Mutations in a minibinder against precorrin-2 dehydrogenase

The binder covers a mostly helical surface of precorrin-2 dehydrogenase from Deferribacterales, where exposed leucine, isoleucine and phenylalanine side chains lie among charged residues and short loops. The binder itself is a 76-residue minibinder with four helices.

The target sequence is: MVPFIFNLTDKKILVAGGGAEAESLLVSFLGHDPKIKVISPACTENIKLFHRFGRIEFEQRWAEESDVDSSYYFVFAVTGDSEVDAETAAWARKAHVPVFVQNNSLLSDFVLERGEEGETSDFDKIKELLKTRRG

The starting design is: MSFEEVVAELQELEKLPKNENDKVYFLVILDFFKKNGGVLDRKAFEEEIKDYSEKRRKEMLEAFDDFVEIVELLKQ

A model of the two together, with the target as the first chain:
């Protein structure tokens, strides 16, 4: 497997799904200012926050074949329903768009590398220092 | 620092939080800051989030106050 680093700034990204996996993707990506559209019949409260504050486009419905077109840089099929996600992947392949499929590396055109968790971040250290100064 | 320089520094900091809720709140508060031309009006932010649960509003306001402190440090 060959690693690549992509610049997501201003890139159009389609996220089909609104659960925990979709939220995790948004949290990972939004700091890079991509243009994300989420299509899902329901979404987490954090995804609603992102939409309310204008960070994403959101459509409350199931994704359809016409939603998946070649204008997208990446497609994420992340509903957690294996049949729905496989269908979204088929649409993305027909449109020649790289697709990530939740929990299905065989249908995915790429994998996501996630950072290690459990260590105190530099941001957490800054927050602790601010609390001490307030103290 | 200029407004644009403060925004650039804050954008670098938004990549640092590892706690998912802290990262969500930072992203949302940074957007509020940018849309209001660098004005961090706590009452305006409270009104924006009034429809959320008391627990959620408390968490968001704590993050807002942290964000204000960070902005003040950057201006020094």
């Amino acid at each position: 497997m060959v690693p690549f680093i992509f610049n997501l700034t201003d890139k159009k990204i389609l996220v089909a799904g609104g659960g925990a996996e979709a939220e995790s993707l948004l949290v990972s990506f939004l700091g890079h200012d991509p243009k994300i559209k989420v299509i899902s019949p329901a979404c987490t409260e954090n995804i609603k926050l992102f939409h309310r504050f204008g960070r994403i486009e959101f459509e409350q419905r199931w994704a359809e074949e016409s939603d998946v077109d070649s204008s997208y840089y990446f497609v994420f099929a992340v509903t957690g329903d294996s049949e729905v996600d496989a269908e979204t992947a088929a649409w993305a392949r027909k449109a020649h768009v790289p697709v990530f499929v939740q929990n299905n590396s065989l249908l995915s055109d790429f994998v996501l590398e996630r950072g290690e968790e459990g260590e105190t971040s530099d941001f957490d250290k800054i927050k602790e220092l601010l609390k001490t100064r307030r103290g | 620092m200029s407004f644009e320089e403060v925004v650039a520094e804050l954008q670098e900091l938004e990549k640092l939080p590892k706690n998912e809720n802290d990262k969500v709140y930072f992203l949302v508060i940074l957007d509020f800051f940018k849309k209001n031309g660098g004005v961090l009006d706590r009452k305006a932010f409270e009104e924006e989030i009034k429809d959320y649960s008391e627990k959620r509003r408390k968490e968001m306001l704590e993050a807002f106050d942290d964000f204000v402190e960070i902005v003040e440090l950057l201006k020094q």

Every structure and binding outcome here comes from computation, not experiment. Each mutation is made on the best design so far, initially the starting design, and is carried forward only if it improves predicted binding.

The first design carries Glu48→Asp in helix 3 of the binder. Glu48 rests against target Phe53, and its backbone hydrogen-bonds to target Arg52. Were the binder to take on this mutation, the predicted result would be weaker binding. No reliable bound arrangement emerges, so there are no new contacts to read. The shorter side chain may reach Phe53 less well.

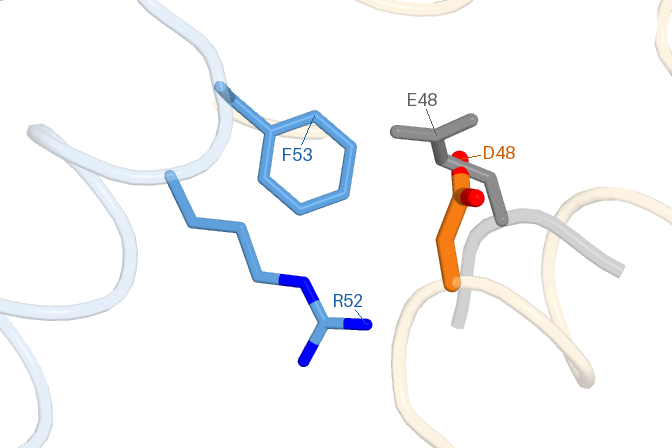
Glu48→Asp is shown with the old side chain in gray, the new one in orange, and target Arg52 and Phe53 in blue. In every panel, a dashed line is a polar contact in that particular model; the discussion ignores those that don't recur across predictions.

Glu48→Gln replaces the same glutamate, beside target Arg52 and Phe53, with a neutral amide of similar length. Introducing it is expected to lower binding to the target. The binder's placement becomes uncertain. Length alone seems insufficient, and the negative charge near Arg52 may matter too.

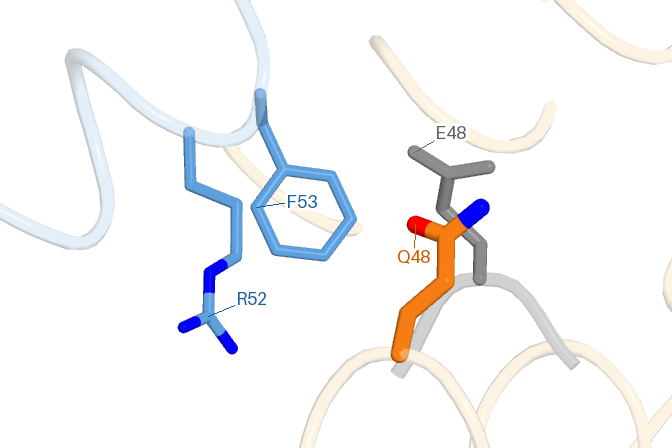
Glu48→Gln is shown beside target Arg52 and Phe53.

Lys23→Glu reverses a charge in helix 2, where the lysine touches target Val27 and hydrogen-bonds to its backbone. Compared with the best design so far, it produces roughly equivalent predicted binding and is not kept. The glutamate still touches Val27, without the hydrogen bond. The binder shifts, bringing its Tyr25 onto target Leu49 while its Glu14 and Glu20 lose their contacts. The lysine's hydrogen bond appears dispensable.

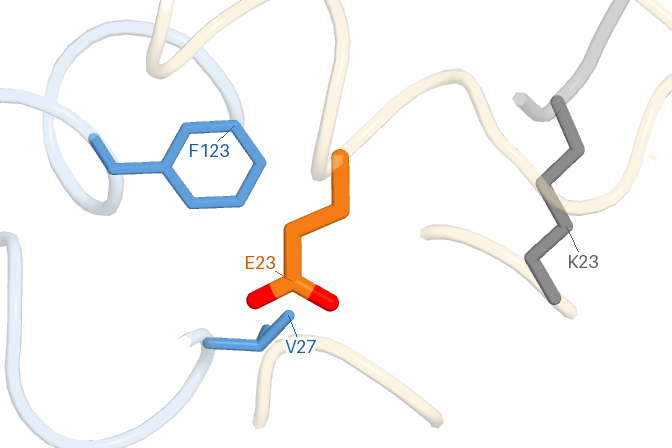
Lys23→Glu is shown with target Val27 and Phe123, the old binder overlaid on the new pose.

Arg56→Tyr puts an aromatic ring in helix 4, in place of an arginine that hydrogen-bonds to target Asn46. Assuming the binder acquires it, the complex is predicted to be less stable. The design has no dependable position on the target. Perhaps a rigid ring cannot place its polar group where the flexible arginine does.

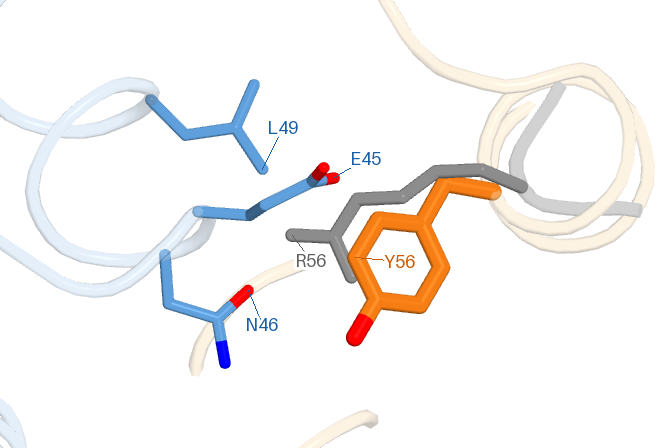
Arg56→Tyr is overlaid on the earlier pose, with target Glu45, Asn46 and Leu49.

Phe45→Arg changes a helix 3 residue whose ring lies against target Phe53. Were the binder to adopt it, a loss of binding strength would be expected. The complex cannot be modelled with confidence. A plausible reason is that a charged side chain makes a poor replacement in a nonpolar contact between two rings.

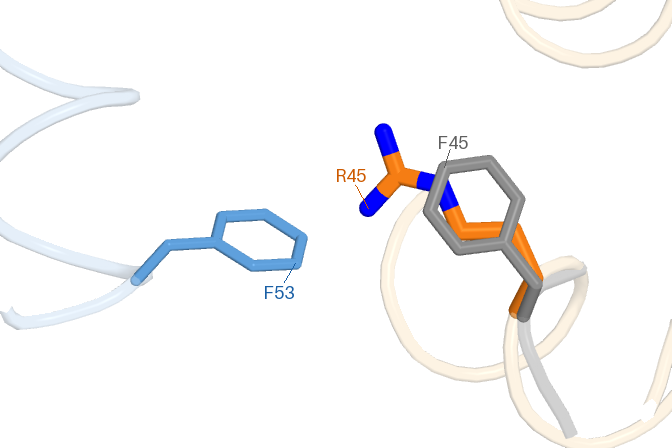
Phe45→Arg is overlaid on the earlier pose, next to target Phe53.

Leu73→Glu sits near the end of helix 4, where the leucine meets target Leu130. Introducing it is predicted to reduce binding. No clear binding mode is found. Although the target has basic residues nearby, any attraction to them probably fails to repay the loss of a hydrophobic contact.

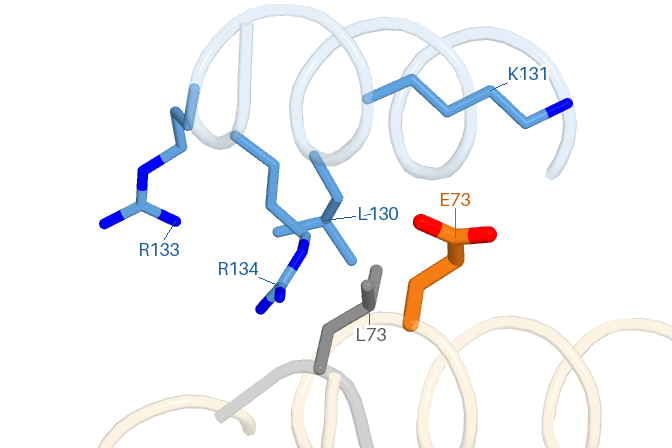
Leu73→Glu is shown with target Leu130, Lys131, Arg133 and Arg134.

Phe45→Val swaps the binder ring that touches target Phe53 for a small, branched, nonpolar side chain. Against the best design so far, it produces looser computed binding. Where the binder sits is left unresolved. Since neither valine nor arginine substitutes, the position seems to need both bulk and nonpolar character.

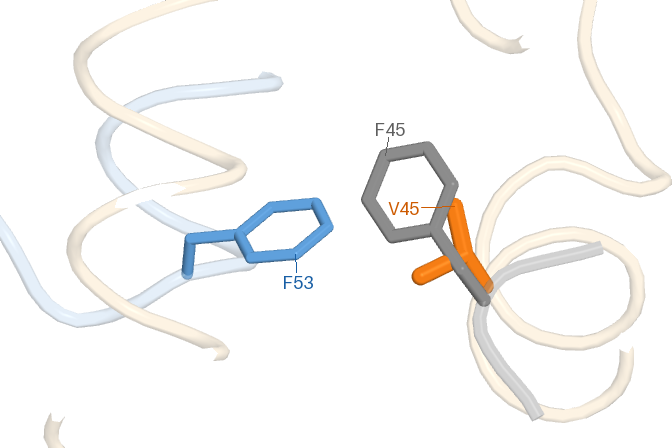
Phe45→Val is overlaid on the earlier pose, beside target Phe53.

Arg56→Leu makes the binder's hydrogen-bonding partner for target Asn46 purely hydrophobic. If the binder acquires it, the modelled complex is less stable. No trustworthy docking results. Taken with the tyrosine design, this suggests that a long, positively charged donor suits the area around target Asn46 and the acidic Glu45.

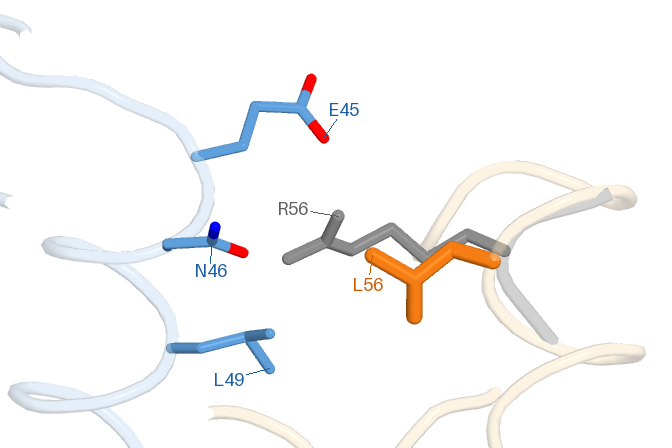
Arg56→Leu is overlaid on the earlier pose, near target Glu45, Asn46 and Leu49.

Glu48→His brings an imidazole ring to the helix 3 position that contacts target Arg52 and Phe53. Were the binder to take it on, predicted binding would weaken. The bound geometry is uncertain. Aspartate, glutamine and histidine all fall short, so glutamate's combination of reach and charge may be needed, though a backbone hydrogen bond and simple packing do not fully explain that.

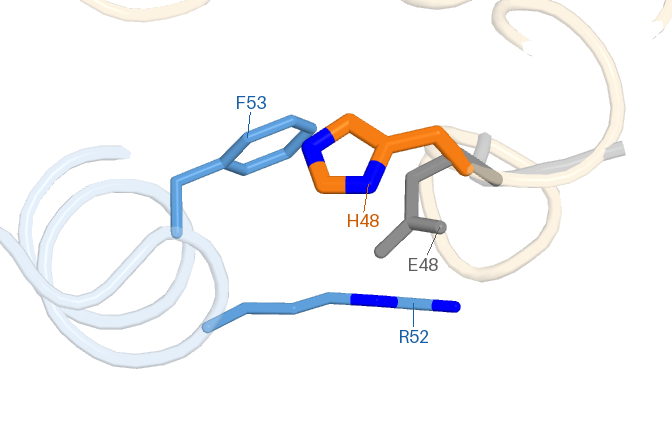
Glu48→His is overlaid on the earlier pose, with target Arg52 and Phe53.

Phe32→Val shrinks a helix 2 residue that also leans on target Phe53. Introducing it is expected to lower binding. The binder cannot be placed reliably. Binder Phe32 and Phe45 probably form a pocket for the target's ring, and a valine at either position may leave a gap or loosen the binder's own fold.

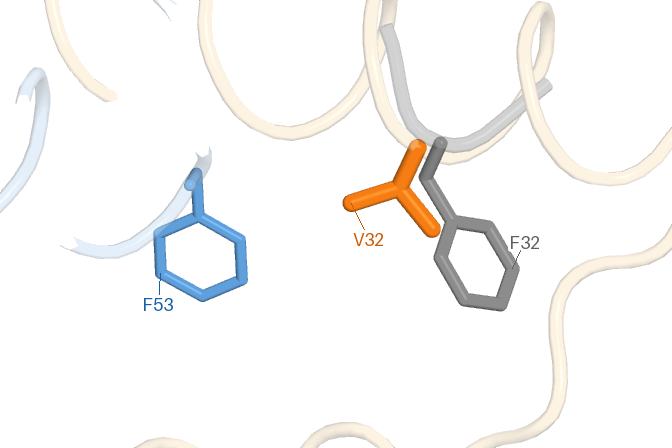
Phe32→Val is shown next to target Phe53.

Glu14→Gln neutralizes a helix 1 residue that touches Gly31 in a target loop. Compared with the best design so far, still the starting sequence, it produces far tighter predicted binding and is carried forward. Gln14 keeps that contact and hydrogen-bonds to the Gly31 backbone and to target Asp33. The likely reason is that an amide can donate hydrogen bonds to these oxygens, whereas a carboxylate cannot and would be repelled by Asp33. Elsewhere the binder gains packing against target Arg55, Asp122 and Lys127, while its Lys23 loses the hydrogen bond to target Val27.

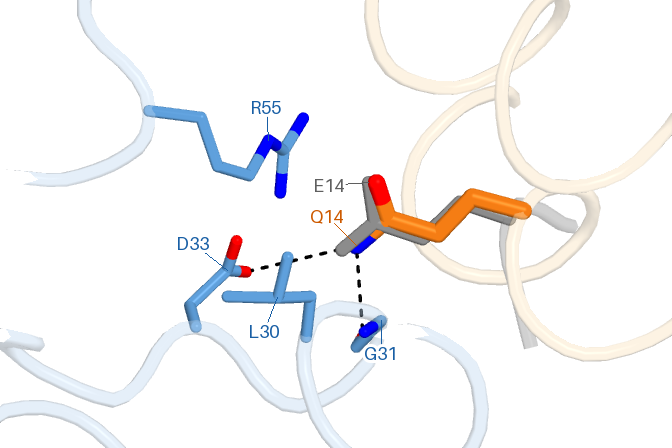
Glu14→Gln is shown with target Leu30, Gly31, Asp33 and Arg55.

Asp22→Gly removes a side chain early in helix 2. The aspartate lies against target Asp122 and Phe123 and hydrogen-bonds to the Asp122 backbone, with the two negative charges close together. Assuming the binder acquires this mutation, the complex is expected to be less stable. Glycine only grazes those residues, and a new salt bridge from binder Arg56 to target Glu45 does not compensate. The lost contacts probably outweigh any relief from repulsion, and glycine may also loosen the helix.

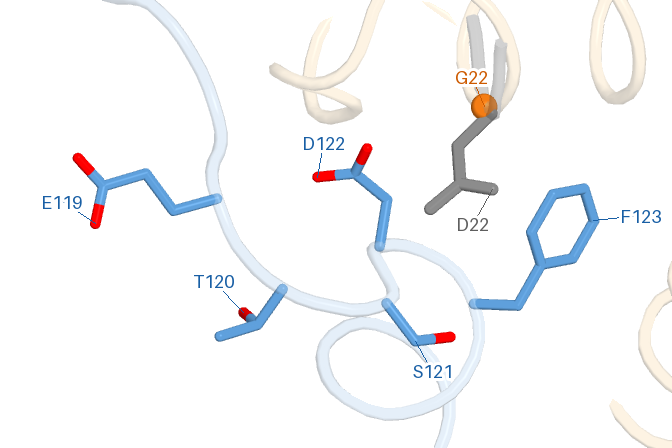
Asp22→Gly is shown with the target stretch from Glu119 to Phe123.

Leu27→Arg falls in the middle of helix 2. The leucine nestles against target Leu30 and Phe50, and its backbone hydrogen-bonds to target Arg55. Were the binder to take on this mutation, the result would be a large loss of predicted binding. The arginine finds no consistent partner, binder Gln14 comes away from target Gly31, and binder Glu9 loses a salt bridge with target Arg133. A positive charge in a hydrophobic patch, close to Arg55, likely disturbs the wider interface.

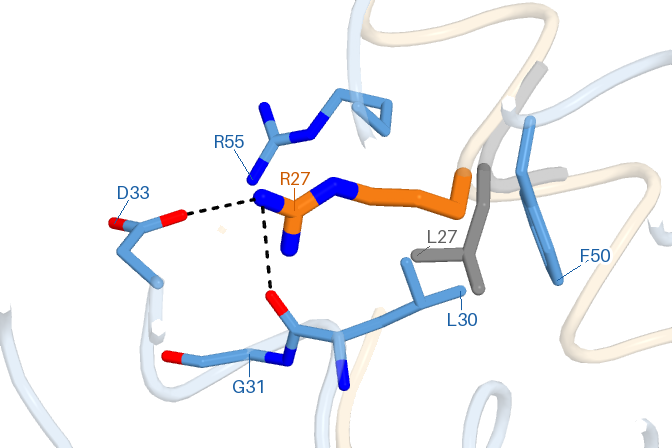
Leu27→Arg is shown with target Leu30, Gly31, Asp33, Phe50 and Arg55.

Asp22→Ala leaves a methyl group where the binder's aspartate touches target Asp122 and Phe123 and bonds to the Asp122 backbone. Introducing it is predicted to lower binding. Alanine keeps the packing against both residues but makes no hydrogen bond. Because alanine also suits a helix, that missing bond is the simplest explanation covering both it and glycine.

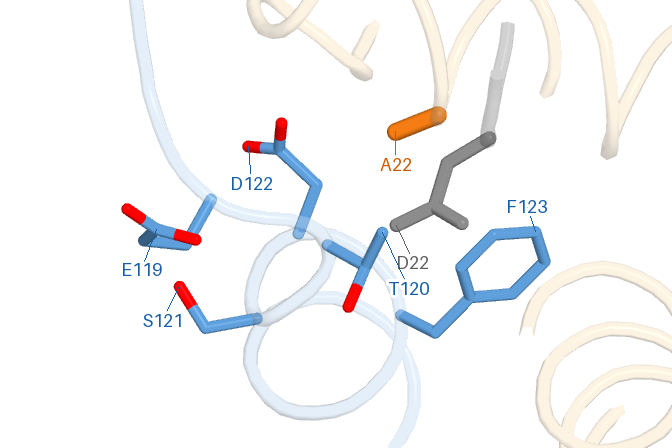
Asp22→Ala is shown alongside target residues Glu119 to Phe123.

Glu9→Tyr replaces the helix 1 glutamate that forms a salt bridge with target Arg133. Set against the best design so far, it produces far looser computed binding. The tyrosine makes no lasting contact, and the binder shifts. Its Gln14, Lys15 and Pro17 lose contacts with target Asp33, His32 and Asp122, respectively. New contacts form with target Asn46 and Leu49, but binder Lys34 approaches the like-charged target Arg55. The salt bridge may help hold helix 1 in register.

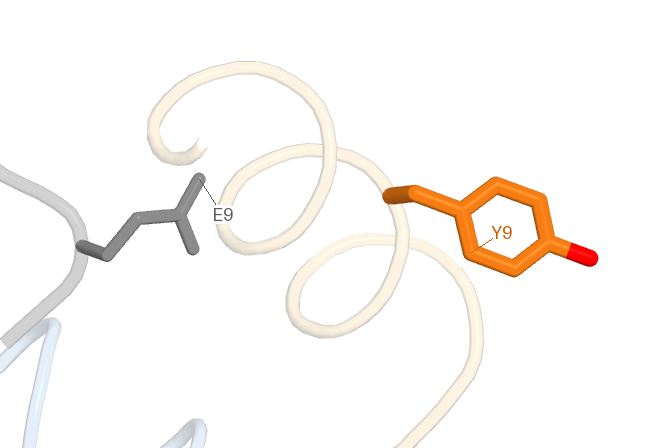
Glu9→Tyr is shown with the old binder overlaid on the new pose and no target residue near enough to draw.

Tyr52→Phe removes a hydroxyl in the loop between helices 3 and 4, where the tyrosine rests on target Leu49. If the binder acquires it, the complex is predicted to be far more stable, and the mutation is carried forward with Gln14. The phenylalanine contacts target Glu45, Lys48, Leu49 and Arg52. Salt bridges also form from binder Asp51 to target Arg52 and from binder Arg56 to target Glu45. With no hydroxyl to keep solvated, the ring can probably settle among the carbon stems of these side chains and draw the neighboring charges together.

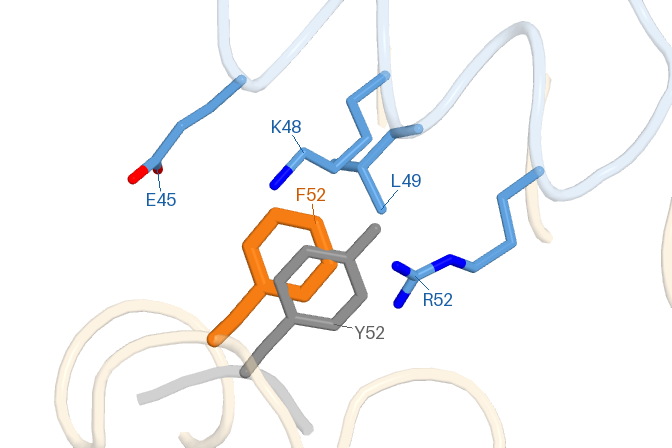
Tyr52→Phe is shown with target Glu45, Lys48, Leu49 and Arg52.

Glu20→His lies at the start of helix 2, where the glutamate touches target Val27 and sits near target Glu23 and Glu117. Were the binder to adopt it, the result would be an improvement in predicted binding, so it is carried forward too. His20 keeps the Val27 contact, lies against Glu23 and hydrogen-bonds to it, and bonds to Glu117 through its own backbone. The gain likely comes from replacing a repelled charge with a hydrogen-bond donor.

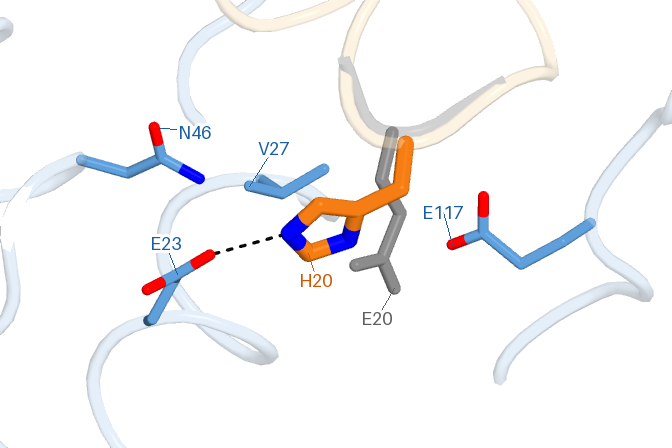
Glu20→His is shown with target Glu23, Val27, Asn46 and Glu117.

Ile70→Val trims a helix 4 side chain that touches target Ile126 and Lys127. Introducing it is expected to leave binding about the same, and it is not kept. Valine retains only the Ile126 contact. Binder His20 also loses its bond to target Glu117, and binder Tyr25 leaves target Phe123. The surviving hydrophobic contact may be enough at this position.

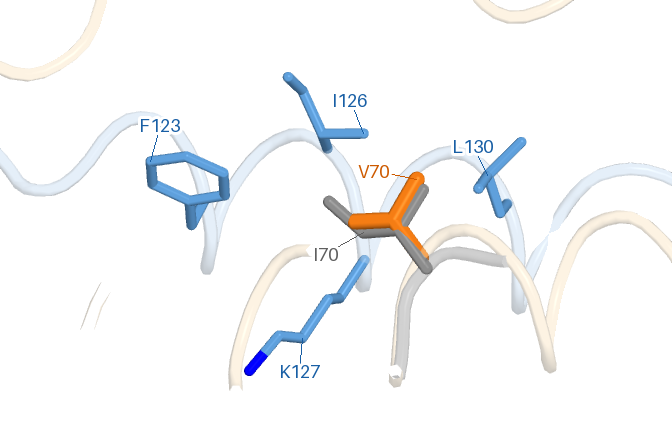
Ile70→Val is shown with target Phe123, Ile126, Lys127 and Leu130.

The best design overall is Glu14→Gln/Glu20→His/Tyr52→Phe. It is predicted to bind far better than the starting design, and its interface is modelled with confidence.

Its sequence is: MSFEEVVAELQELQKLPKNHNDKVYFLVILDFFKKNGGVLDRKAFEEEIKDFSEKRRKEMLEAFDDFVEIVELLKQ

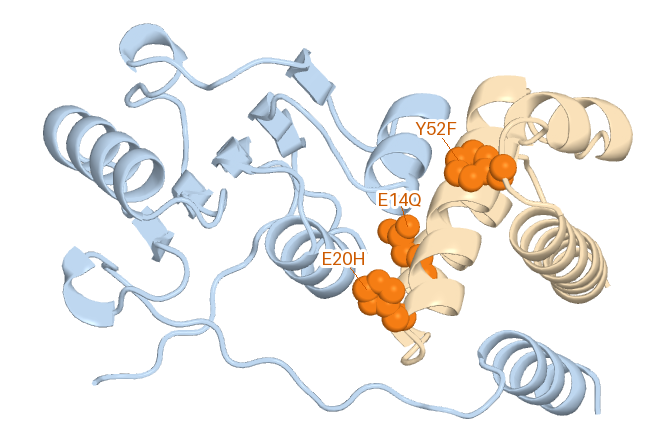
The whole final complex is shown with the target in pale blue, the binder in pale orange, and the side chains that differ from the start as orange spheres.

Against this target, the predictions favor a hydrophobic center with well-matched polar groups around it. Binder Leu27 covers target Leu30 and Phe50, and binder Phe32 and Phe45 supply large rings for target Phe53. At binder position 52, phenylalanine suits the patch around target Leu49 much better than tyrosine. Along helix 4, nonpolar residues are favored, with Leu73 on target Leu130 and either isoleucine or valine at position 70 on target Ile126.

Around that center, the predictions favor hydrogen-bond donors facing the target's acids, with Gln14 by target Asp33 and the Gly31 backbone, and His20 by target Glu23. They also favor keeping binder Glu9 for target Arg133, Asp22 for the backbone of target Asp122, Glu48 beside target Arg52 and Phe53, and Arg56 for target Glu45 and Asn46. Binder position 23 tolerates either lysine or glutamate. The changes predicted to cost binding are adding charge to the hydrophobic contacts, shrinking the rings around target Phe53, and removing those polar partners, even one like Asp22 that sits beside a like charge.